This site on a DUF5619 domain-containing protein posed a problem of mixed chemistry: methionine, aliphatic and aromatic side chains lay among charged ones, so a binder had to cover a greasy surface while accommodating the charges around it. The starting design was a 74-residue helical minibinder. All structures and binding effects described here were computed, not measured.

Target sequence: MSIKNPEIPDFTGNRISITTEDEVLEFDAAKDMAKQKARELSADPMLLSWYRGKTGEYYPAFECGSSQKPAWIVFAEARGGDILVNINDGEYVFIYLSVD

Starting binder: NKAEEFFERLERRLEELLEKHKNPPFDEELIDFLIMVKKARKNGDADDPSVRRQILEQLREVSKYYPELKDFLQ

Predicted structure:
């Protein structure tokens, strides 16, 4: 049973969900998969930010003082990020800007 | 067109810098600069003097963190 709708904090752009059968999914593989999916919506998707759910690691890494939203979502939304790829219910999340 | 070639080379170099660091340290200025360059190219603004001036100003700032970009200031 896929759990496709765990709450990702408010994101106003296009949301894509991917569920994989891999028990171990490495970051580089997830990143490639997310970009391939984003290219279905944009000829030139530009990666703005990402999040690794298993570790809590995120990019761009900057000091997060008192934000109500995750820093990586705030960063991407402020720049017009409009494509969010959610892999395995938050295991990896990538946010892109469609520059086209 | 020489202006378009400059923006294309700059865009490619910025993309290489971001990709070269698989887990890059935080640098929102580099990301913001790449966005600025991509939008200028998309809008056909390579020959606009005010856009070129803006790009050169930002290039000087980003080059403080990424000295390999100083070649574009020559």
């Amino acid at each position: 049973m896929s759990i496709k709708n765990p709450e990702i904090p408010d994101f106003t752009g296009n949301r894509i969900s991917i569920t994989t059968e891999d028990e171990v999914l490495e970051f580089d593989a997830a990143k490639d998969m997310a970009k391939q999916k984003a290219r279905e919506l944009s000829a030139d998707p530009m990666l703005l930010s990402w999040y690794r759910g298993k570790t809590g690691e995120y990019y761009p890494a900057f000091e997060c003082g008192s934000s109500q939203k995750p820093a990586w979502i705030v960063f991407a939304e402020a720049r017009g990020g409009d494509i969010l790829v959610n892999i395995n219910d938050g295991e990896y999340v990538f946010i892109y800007l469609s520059v086209d | 067109n020489k202006a378009e070639e400059f923006f294309e080379r700059l865009e490619r170099r910025l993309e290489e810098l971001l990709e070269k660091h698989k887990n890059p340290p935080f640098d929102e200025e580099l990301i913001d600069f790449l966005i600025m360059v991509k939008k200028a190219r998309k809008n056909g603004d390579a020959d606009d003097p005010s856009v070129r001036r803006q790009i050169l100003e930002q290039l000087r700032e980003v080059s403080k963190y990424y000295p390999e970009l100083k070649d574009f200031l020559q």

The binder's second helix made most of the contacts, reaching from the target's Tyr59 and Phe75 across Met46 to Val99. Every swap below was made in the binder, on the running best, and the contact partners named belong to the target.

## Step 1: Glu4

Arginine went in place of Glu4, a first-helix residue with no steady target contact. Predicted binding strength seemed level with the starting design. Arginine found no partner either, probably too distant for the charge reversal to matter, and was not kept.

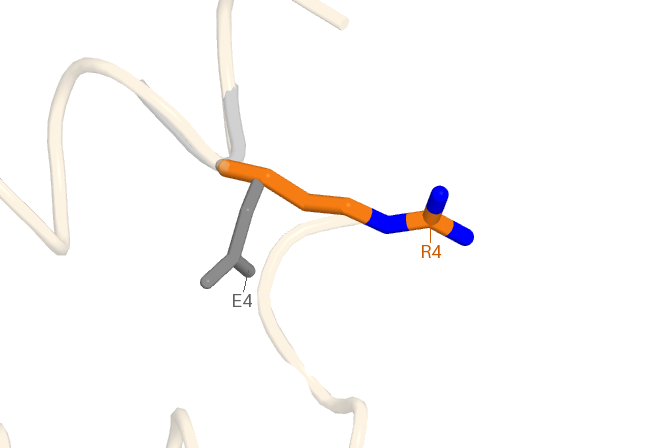
Arginine in place of Glu4, with no target residue near enough to draw; close-ups show old side chains gray, new ones orange and target residues blue. Dashes in these pictures mark polar contacts in a single prediction; the description keeps to bonds found in a majority of the models.

## Step 2: Leu34

Tryptophan went in place of Leu34, which rested against the target's Met46 from the second helix. With it, predicted binding fell. The indole reached only that same methionine, suggesting added bulk with nothing more to grip. Leucine stayed.

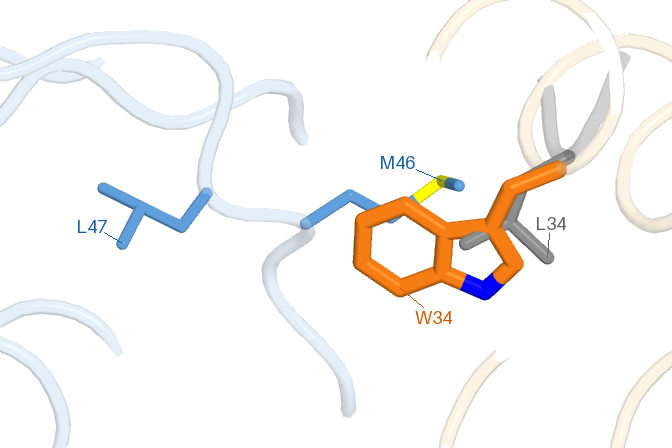
Tryptophan in place of Leu34, beside target Met46 and Leu47.

## Step 3: Leu17, Lys22, Glu28

Alanine went in place of Leu17, which had no steady contact; glutamate in place of loop residue Lys22, salt-bridged to target Asp28; and alanine in place of the binder's Glu28, which touched Phe75 and paired with Arg79. Computed affinity showed no real departure from the running best. Both salt bridges vanished, while Ala28 still touched Phe75 and the binder's Ile31 gained Pro60. Those charge pairs may have been worth little, or their loss was offset. The swaps were set aside.

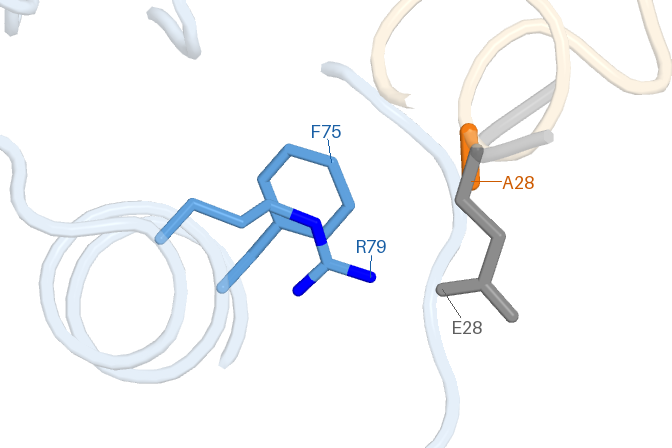
Alanine in place of Glu28, near target Phe75 and Arg79.

## Step 4: Leu34

Tyrosine went in place of Leu34, again at the Met46 contact. Given this swap, the binder was expected to bind far worse. Tyrosine also touched only Met46. Both aromatics perhaps fitted poorly where a branched aliphatic chain had sat, though the contacts did not explain why tyrosine cost more. Leucine remained.

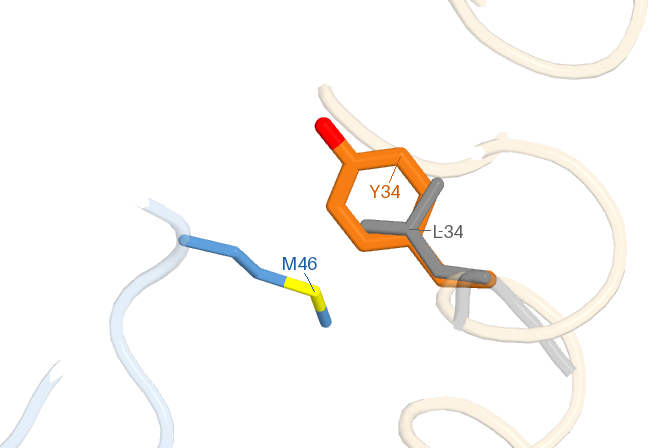
Tyrosine in place of Leu34, against target Met46.

## Step 5: Asp27

Valine went in place of Asp27, which sat early in the second helix without a steady partner. Predicted binding strength came out higher than for the running best. Valine nestled against the target's Tyr59 and Pro60, whose rings probably suited a small hydrophobic group better than a water-seeking carboxylate. This became the running best.

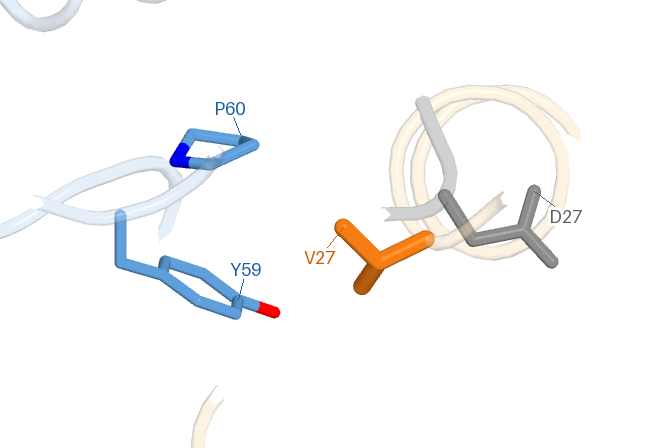
Valine in place of Asp27, beside target Tyr59 and Pro60.

## Step 6: Pro24, Glu28, Ile55

Serine went in place of Pro24, a loop residue grazing Tyr59; alanine in place of Glu28, now against Phe62 and Phe75; and valine in place of Ile55, off the interface in the third helix. With all three, modelled binding rose.

Ser24 brushed Phe62, Ala28 kept Phe75, and the binder's Pro25 settled onto Phe62. In the first helix, Glu15 no longer sat near the like-charged Asp44, and Glu19 lost its salt bridge to target Lys31. Removing a charge from an aromatic patch may have helped, as may a reshaped loop, but no swap was isolated. All three were carried forward.

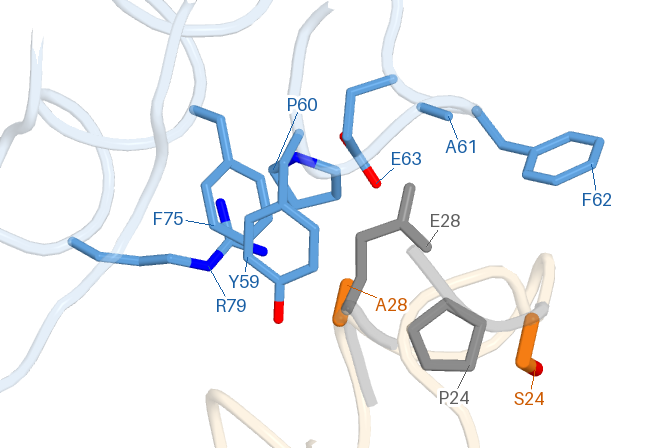
Alanine in place of Glu28 and serine in place of Pro24, near target Tyr59, Phe62 and Phe75.

## Step 7: Lys22, Ile31, Leu34

Histidine went in place of Lys22, now just grazing Tyr59; methionine in place of Ile31, which lay against Tyr59 and Phe75; and phenylalanine in place of Leu34, on Met46. Predicted affinity declined. His22 leaned on Tyr59, Met31 added Met46 and Leu48, and Phe34 kept Met46, but Ala28 lost Phe75. The aromatic at 34 was a plausible culprit, given the earlier single swaps. None was kept.

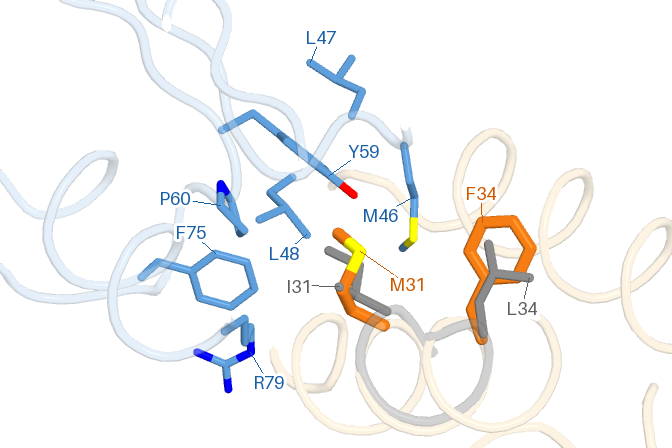
Methionine in place of Ile31 and phenylalanine in place of Leu34, near target Met46, Leu48, Tyr59 and Phe75.

## Step 8: Arg52

Isoleucine went in place of Arg52, a third-helix residue without steady target contact. The variant was expected to bind no differently. Isoleucine likewise stayed clear of the target, which probably explained the indifference, and was not adopted.

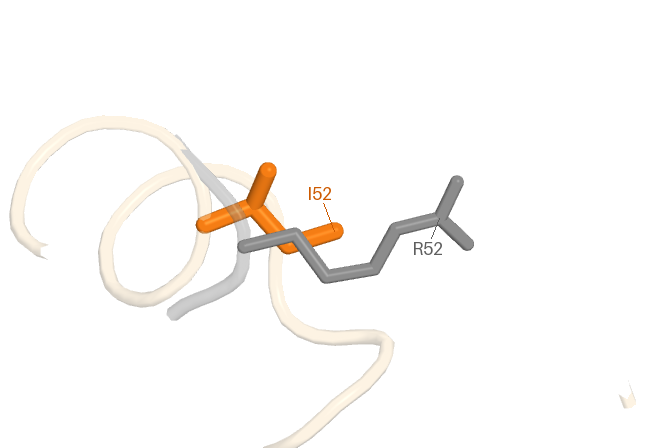
Isoleucine in place of Arg52, with no target residue close enough to draw.

## Step 9: Lys22, Lys38, Lys42

Arginine went in place of Lys22, at the edge of Tyr59; tyrosine in place of Lys38, which paired with Asp44 and lay across Met46 and Val99; and asparagine in place of Lys42, on Val99 and Asp100. Computed binding strength seemed lower than for the running best.

Arg22 met Tyr59, and Tyr38 hydrogen-bonded to the backbone of Asp44 and Leu97, but the salt bridge was gone and Asn42 missed Asp100. Stripping two positive charges from beside these aspartates may have outweighed the new contacts. The lysines stayed.

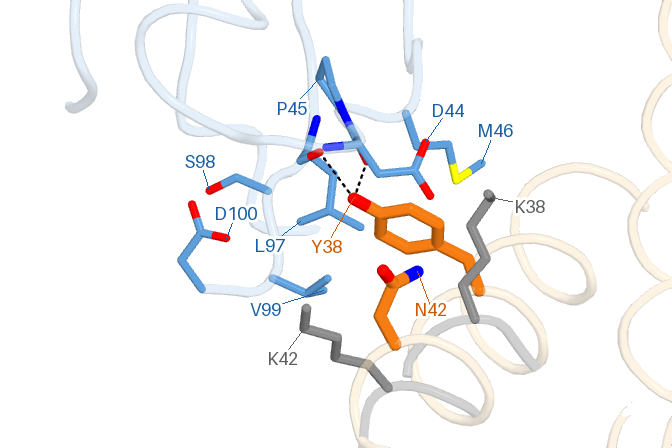
Tyrosine in place of Lys38 and asparagine in place of Lys42, near target Asp44, Leu97, Val99 and Asp100.

## Step 10: Glu11

Alanine went in place of Glu11, a first-helix acid close to the target's like-charged Asp44. With alanine there, predicted binding stayed level. The pairing disappeared and Glu19 regained target Lys31, so any repulsion had probably been mild. The running best stood.

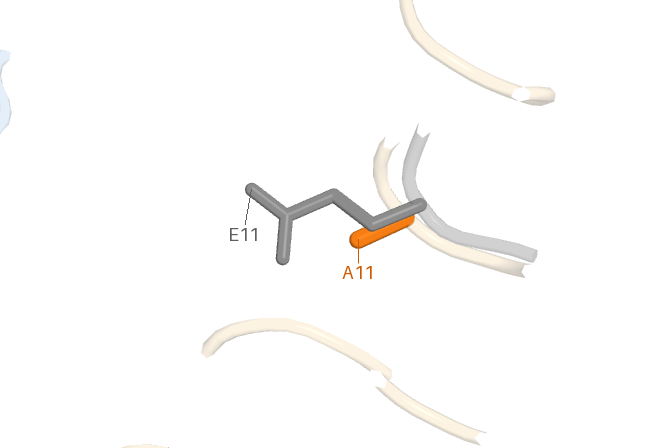
Alanine in place of Glu11, with no target residue within drawing range.

## Step 11: Val27, Ile35, Lys42

Leucine went in place of Val27, on Tyr59 and Pro60; tyrosine in place of Ile35, on Met46, Arg79 and Leu97; and arginine in place of Lys42, on Val99 and Asp100. Modelled affinity dropped below the running best.

Leu27 added Phe62, Tyr35 traded Arg79 for Val99, and Arg42 kept lysine's partners. However, the binder's Pro25, Ala28 and Ile31 each lost an aromatic contact, suggesting that larger side chains had shifted the helix. The set was discarded.

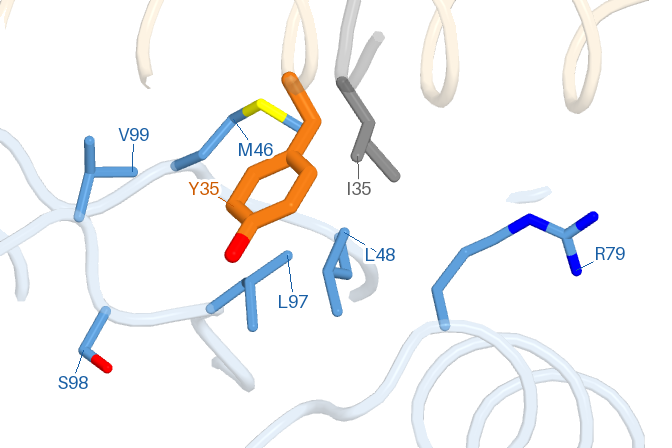
Tyrosine in place of Ile35, among target Met46, Arg79, Leu97 and Val99.

## Step 12: Ser24, Asp32, Ile35

Alanine went in place of Ser24, which brushed Phe62; proline in place of Asp32, salt-bridged to Arg79; and threonine in place of Ile35, on Met46, Arg79 and Leu97. This binder was predicted to bind far worse, and no reliable docking arrangement emerged. Proline could have disrupted the contact helix, while threonine offered less hydrophobic surface at its centre. Nothing was retained.

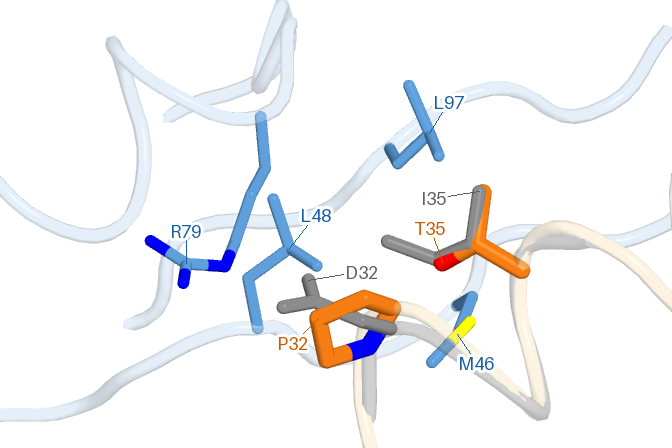
Threonine in place of Ile35 and proline in place of Asp32, overlaid on the earlier pose near target Met46, Arg79 and Leu97.

## Step 13: Ala28, Asp32, Leu34

Serine went in place of Ala28, on Phe75; histidine in place of Asp32, Arg79's partner; and methionine in place of Leu34, on Met46. Predicted binding strength was lower than for the running best. Ser28 and Met34 kept their neighbours, but His32 had none. Leaving Arg79 unpaired might have hurt, as might a hydroxyl against Phe75 or a floppier chain at 34. All were dropped.

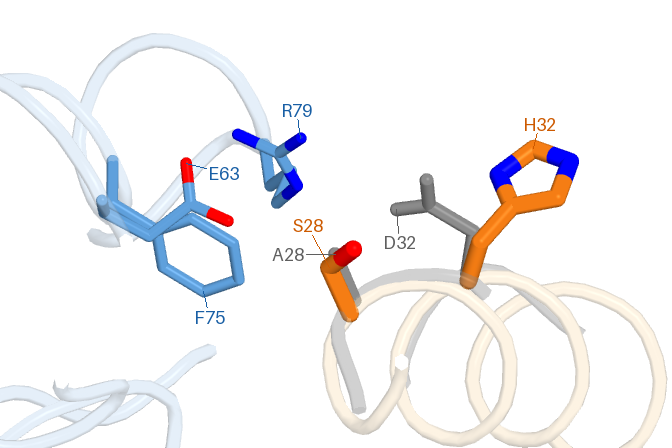
Serine in place of Ala28 and histidine in place of Asp32, near target Phe75 and Arg79.

## Step 14: Val27, Ala28, Lys38

Tyrosine went in place of Val27, on Tyr59 and Pro60; leucine in place of Ala28, on Phe75; and tryptophan in place of Lys38, on Asp44, Met46 and Val99. With these in, computed binding fell sharply.

Tyr27 abandoned its position's partners for Phe62, which Leu28 also reached, and Trp38 spread from Pro45 to Val99 without a salt bridge. The binder's Pro25 lost Phe62 and its Ile31 lost Tyr59. Bulk at both ends probably unseated the helix. The running best was unchanged.

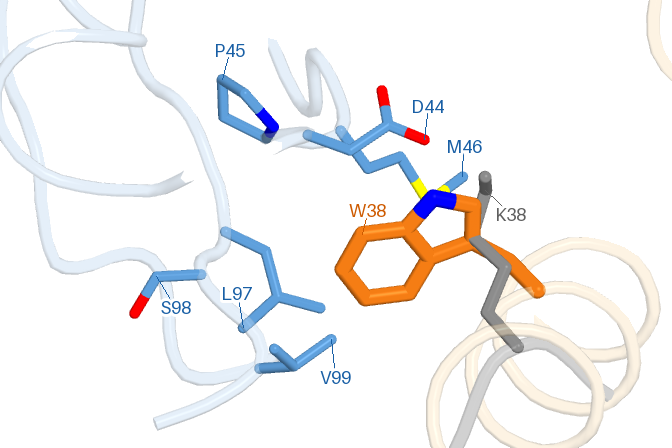
Tryptophan in place of Lys38, near target Asp44, Pro45, Met46 and Val99.

## Step 15: Asp32

Asparagine went in place of Asp32, the salt-bridge partner of target Arg79. Predicted affinity held about even with the running best. The amide hydrogen-bonded to Arg79, suggesting that a neutral polar partner was enough. Aspartate was retained.

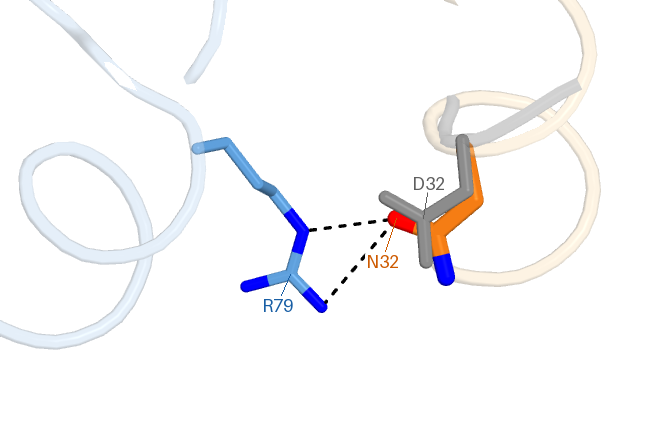
Asparagine in place of Asp32, beside target Arg79.

## Step 16: Lys22, Pro25, Ile31

Methionine went in place of Lys22, skimming Tyr59; tryptophan in place of Pro25, on Phe62; and methionine in place of Ile31, on Tyr59 and Phe75. So altered, the binder was expected to bind worse. Met22 pressed on Tyr59, Trp25 kept Phe62, and Met31 again added Met46 and Leu48. The contacts did not explain the loss, though proline and isoleucine may have supplied useful rigidity. None was adopted.

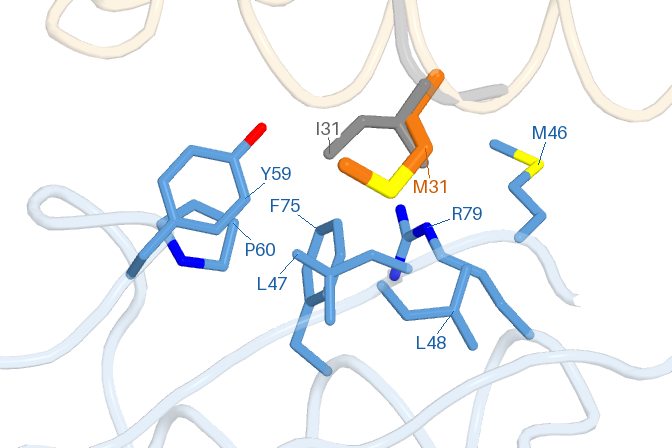
Methionine in place of Ile31, among target Met46, Leu48, Tyr59 and Phe75.

## Step 17: Ala28, Leu34, Ile35

Threonine went in place of Ala28, on Phe75; methionine in place of Leu34, on Met46; and aspartate in place of Ile35, on Met46, Arg79 and Leu97. Modelled binding strength was far lower, and the binder could not be placed with confidence. Burying a carboxylate against methionine and leucine seemed the likeliest cause, though it was not tested alone. The swaps were rejected.

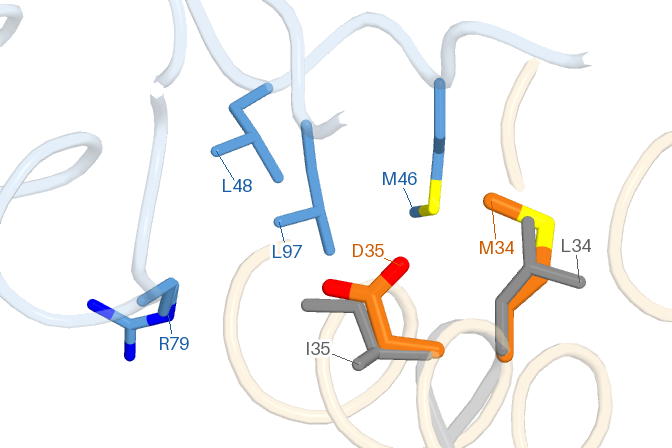
Aspartate in place of Ile35 and methionine in place of Leu34, superimposed on the earlier pose near target Met46 and Leu97.

## Step 18: Lys22

Valine went in place of Lys22, the loop residue grazing Tyr59. With valine there, predicted binding stayed level. Val22 made fuller contact with Tyr59 and the binder's Ile31 gained Met46, but this peripheral packing apparently added little. Lysine stayed.

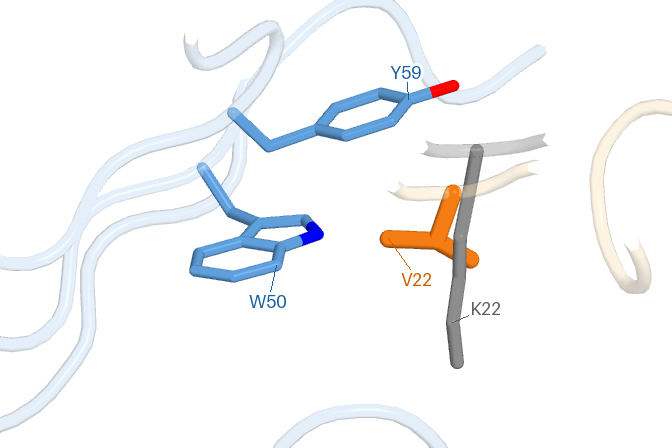
Valine in place of Lys22, near target Trp50 and Tyr59.

## What this target wanted

The overall best came from step 6, carrying Ser24, Val27, Ala28 and Val55. It was predicted to bind far better than the start, with a confidently modelled interface.

Final binder: NKAEEFFERLERRLEELLEKHKNSPFVAELIDFLIMVKKARKNGDADDPSVRRQVLEQLREVSKYYPELKDFLQ

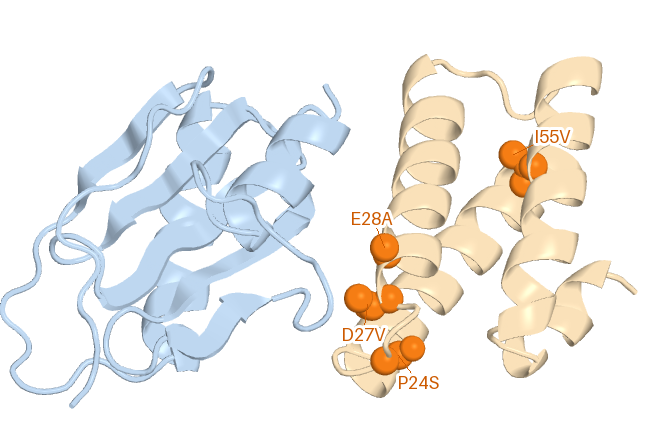
The final complex, with the target pale blue, the binder pale orange and side chains changed from the start as orange spheres.

The predictions favored compact hydrophobic side chains along the binder's second helix: Val27 on Tyr59 and Pro60, Ala28 on Phe75, Ile31 between Tyr59 and Phe75, Leu34 on Met46, and Ile35 on Met46 and Leu97, with the loop's Pro25 on Phe62. Valine at 27 was the only gain traced to a single swap. Around this core, they favored aspartate or asparagine at 32 for Arg79 and, on evidence from grouped swaps only, lysines at 38 and 42 near Asp44 and Asp100. Single swaps at binder positions 4, 11, 22 and 52 made little difference.

The predictions argued most directly against aromatics at 34. Grouped swaps also cautioned against bulk at 27, 28 and 38, aromatic or polar residues at 35, and proline within the contact helix. Reaching more target residues often went with weaker predicted binding, so a snug fit appeared to matter more than broad coverage.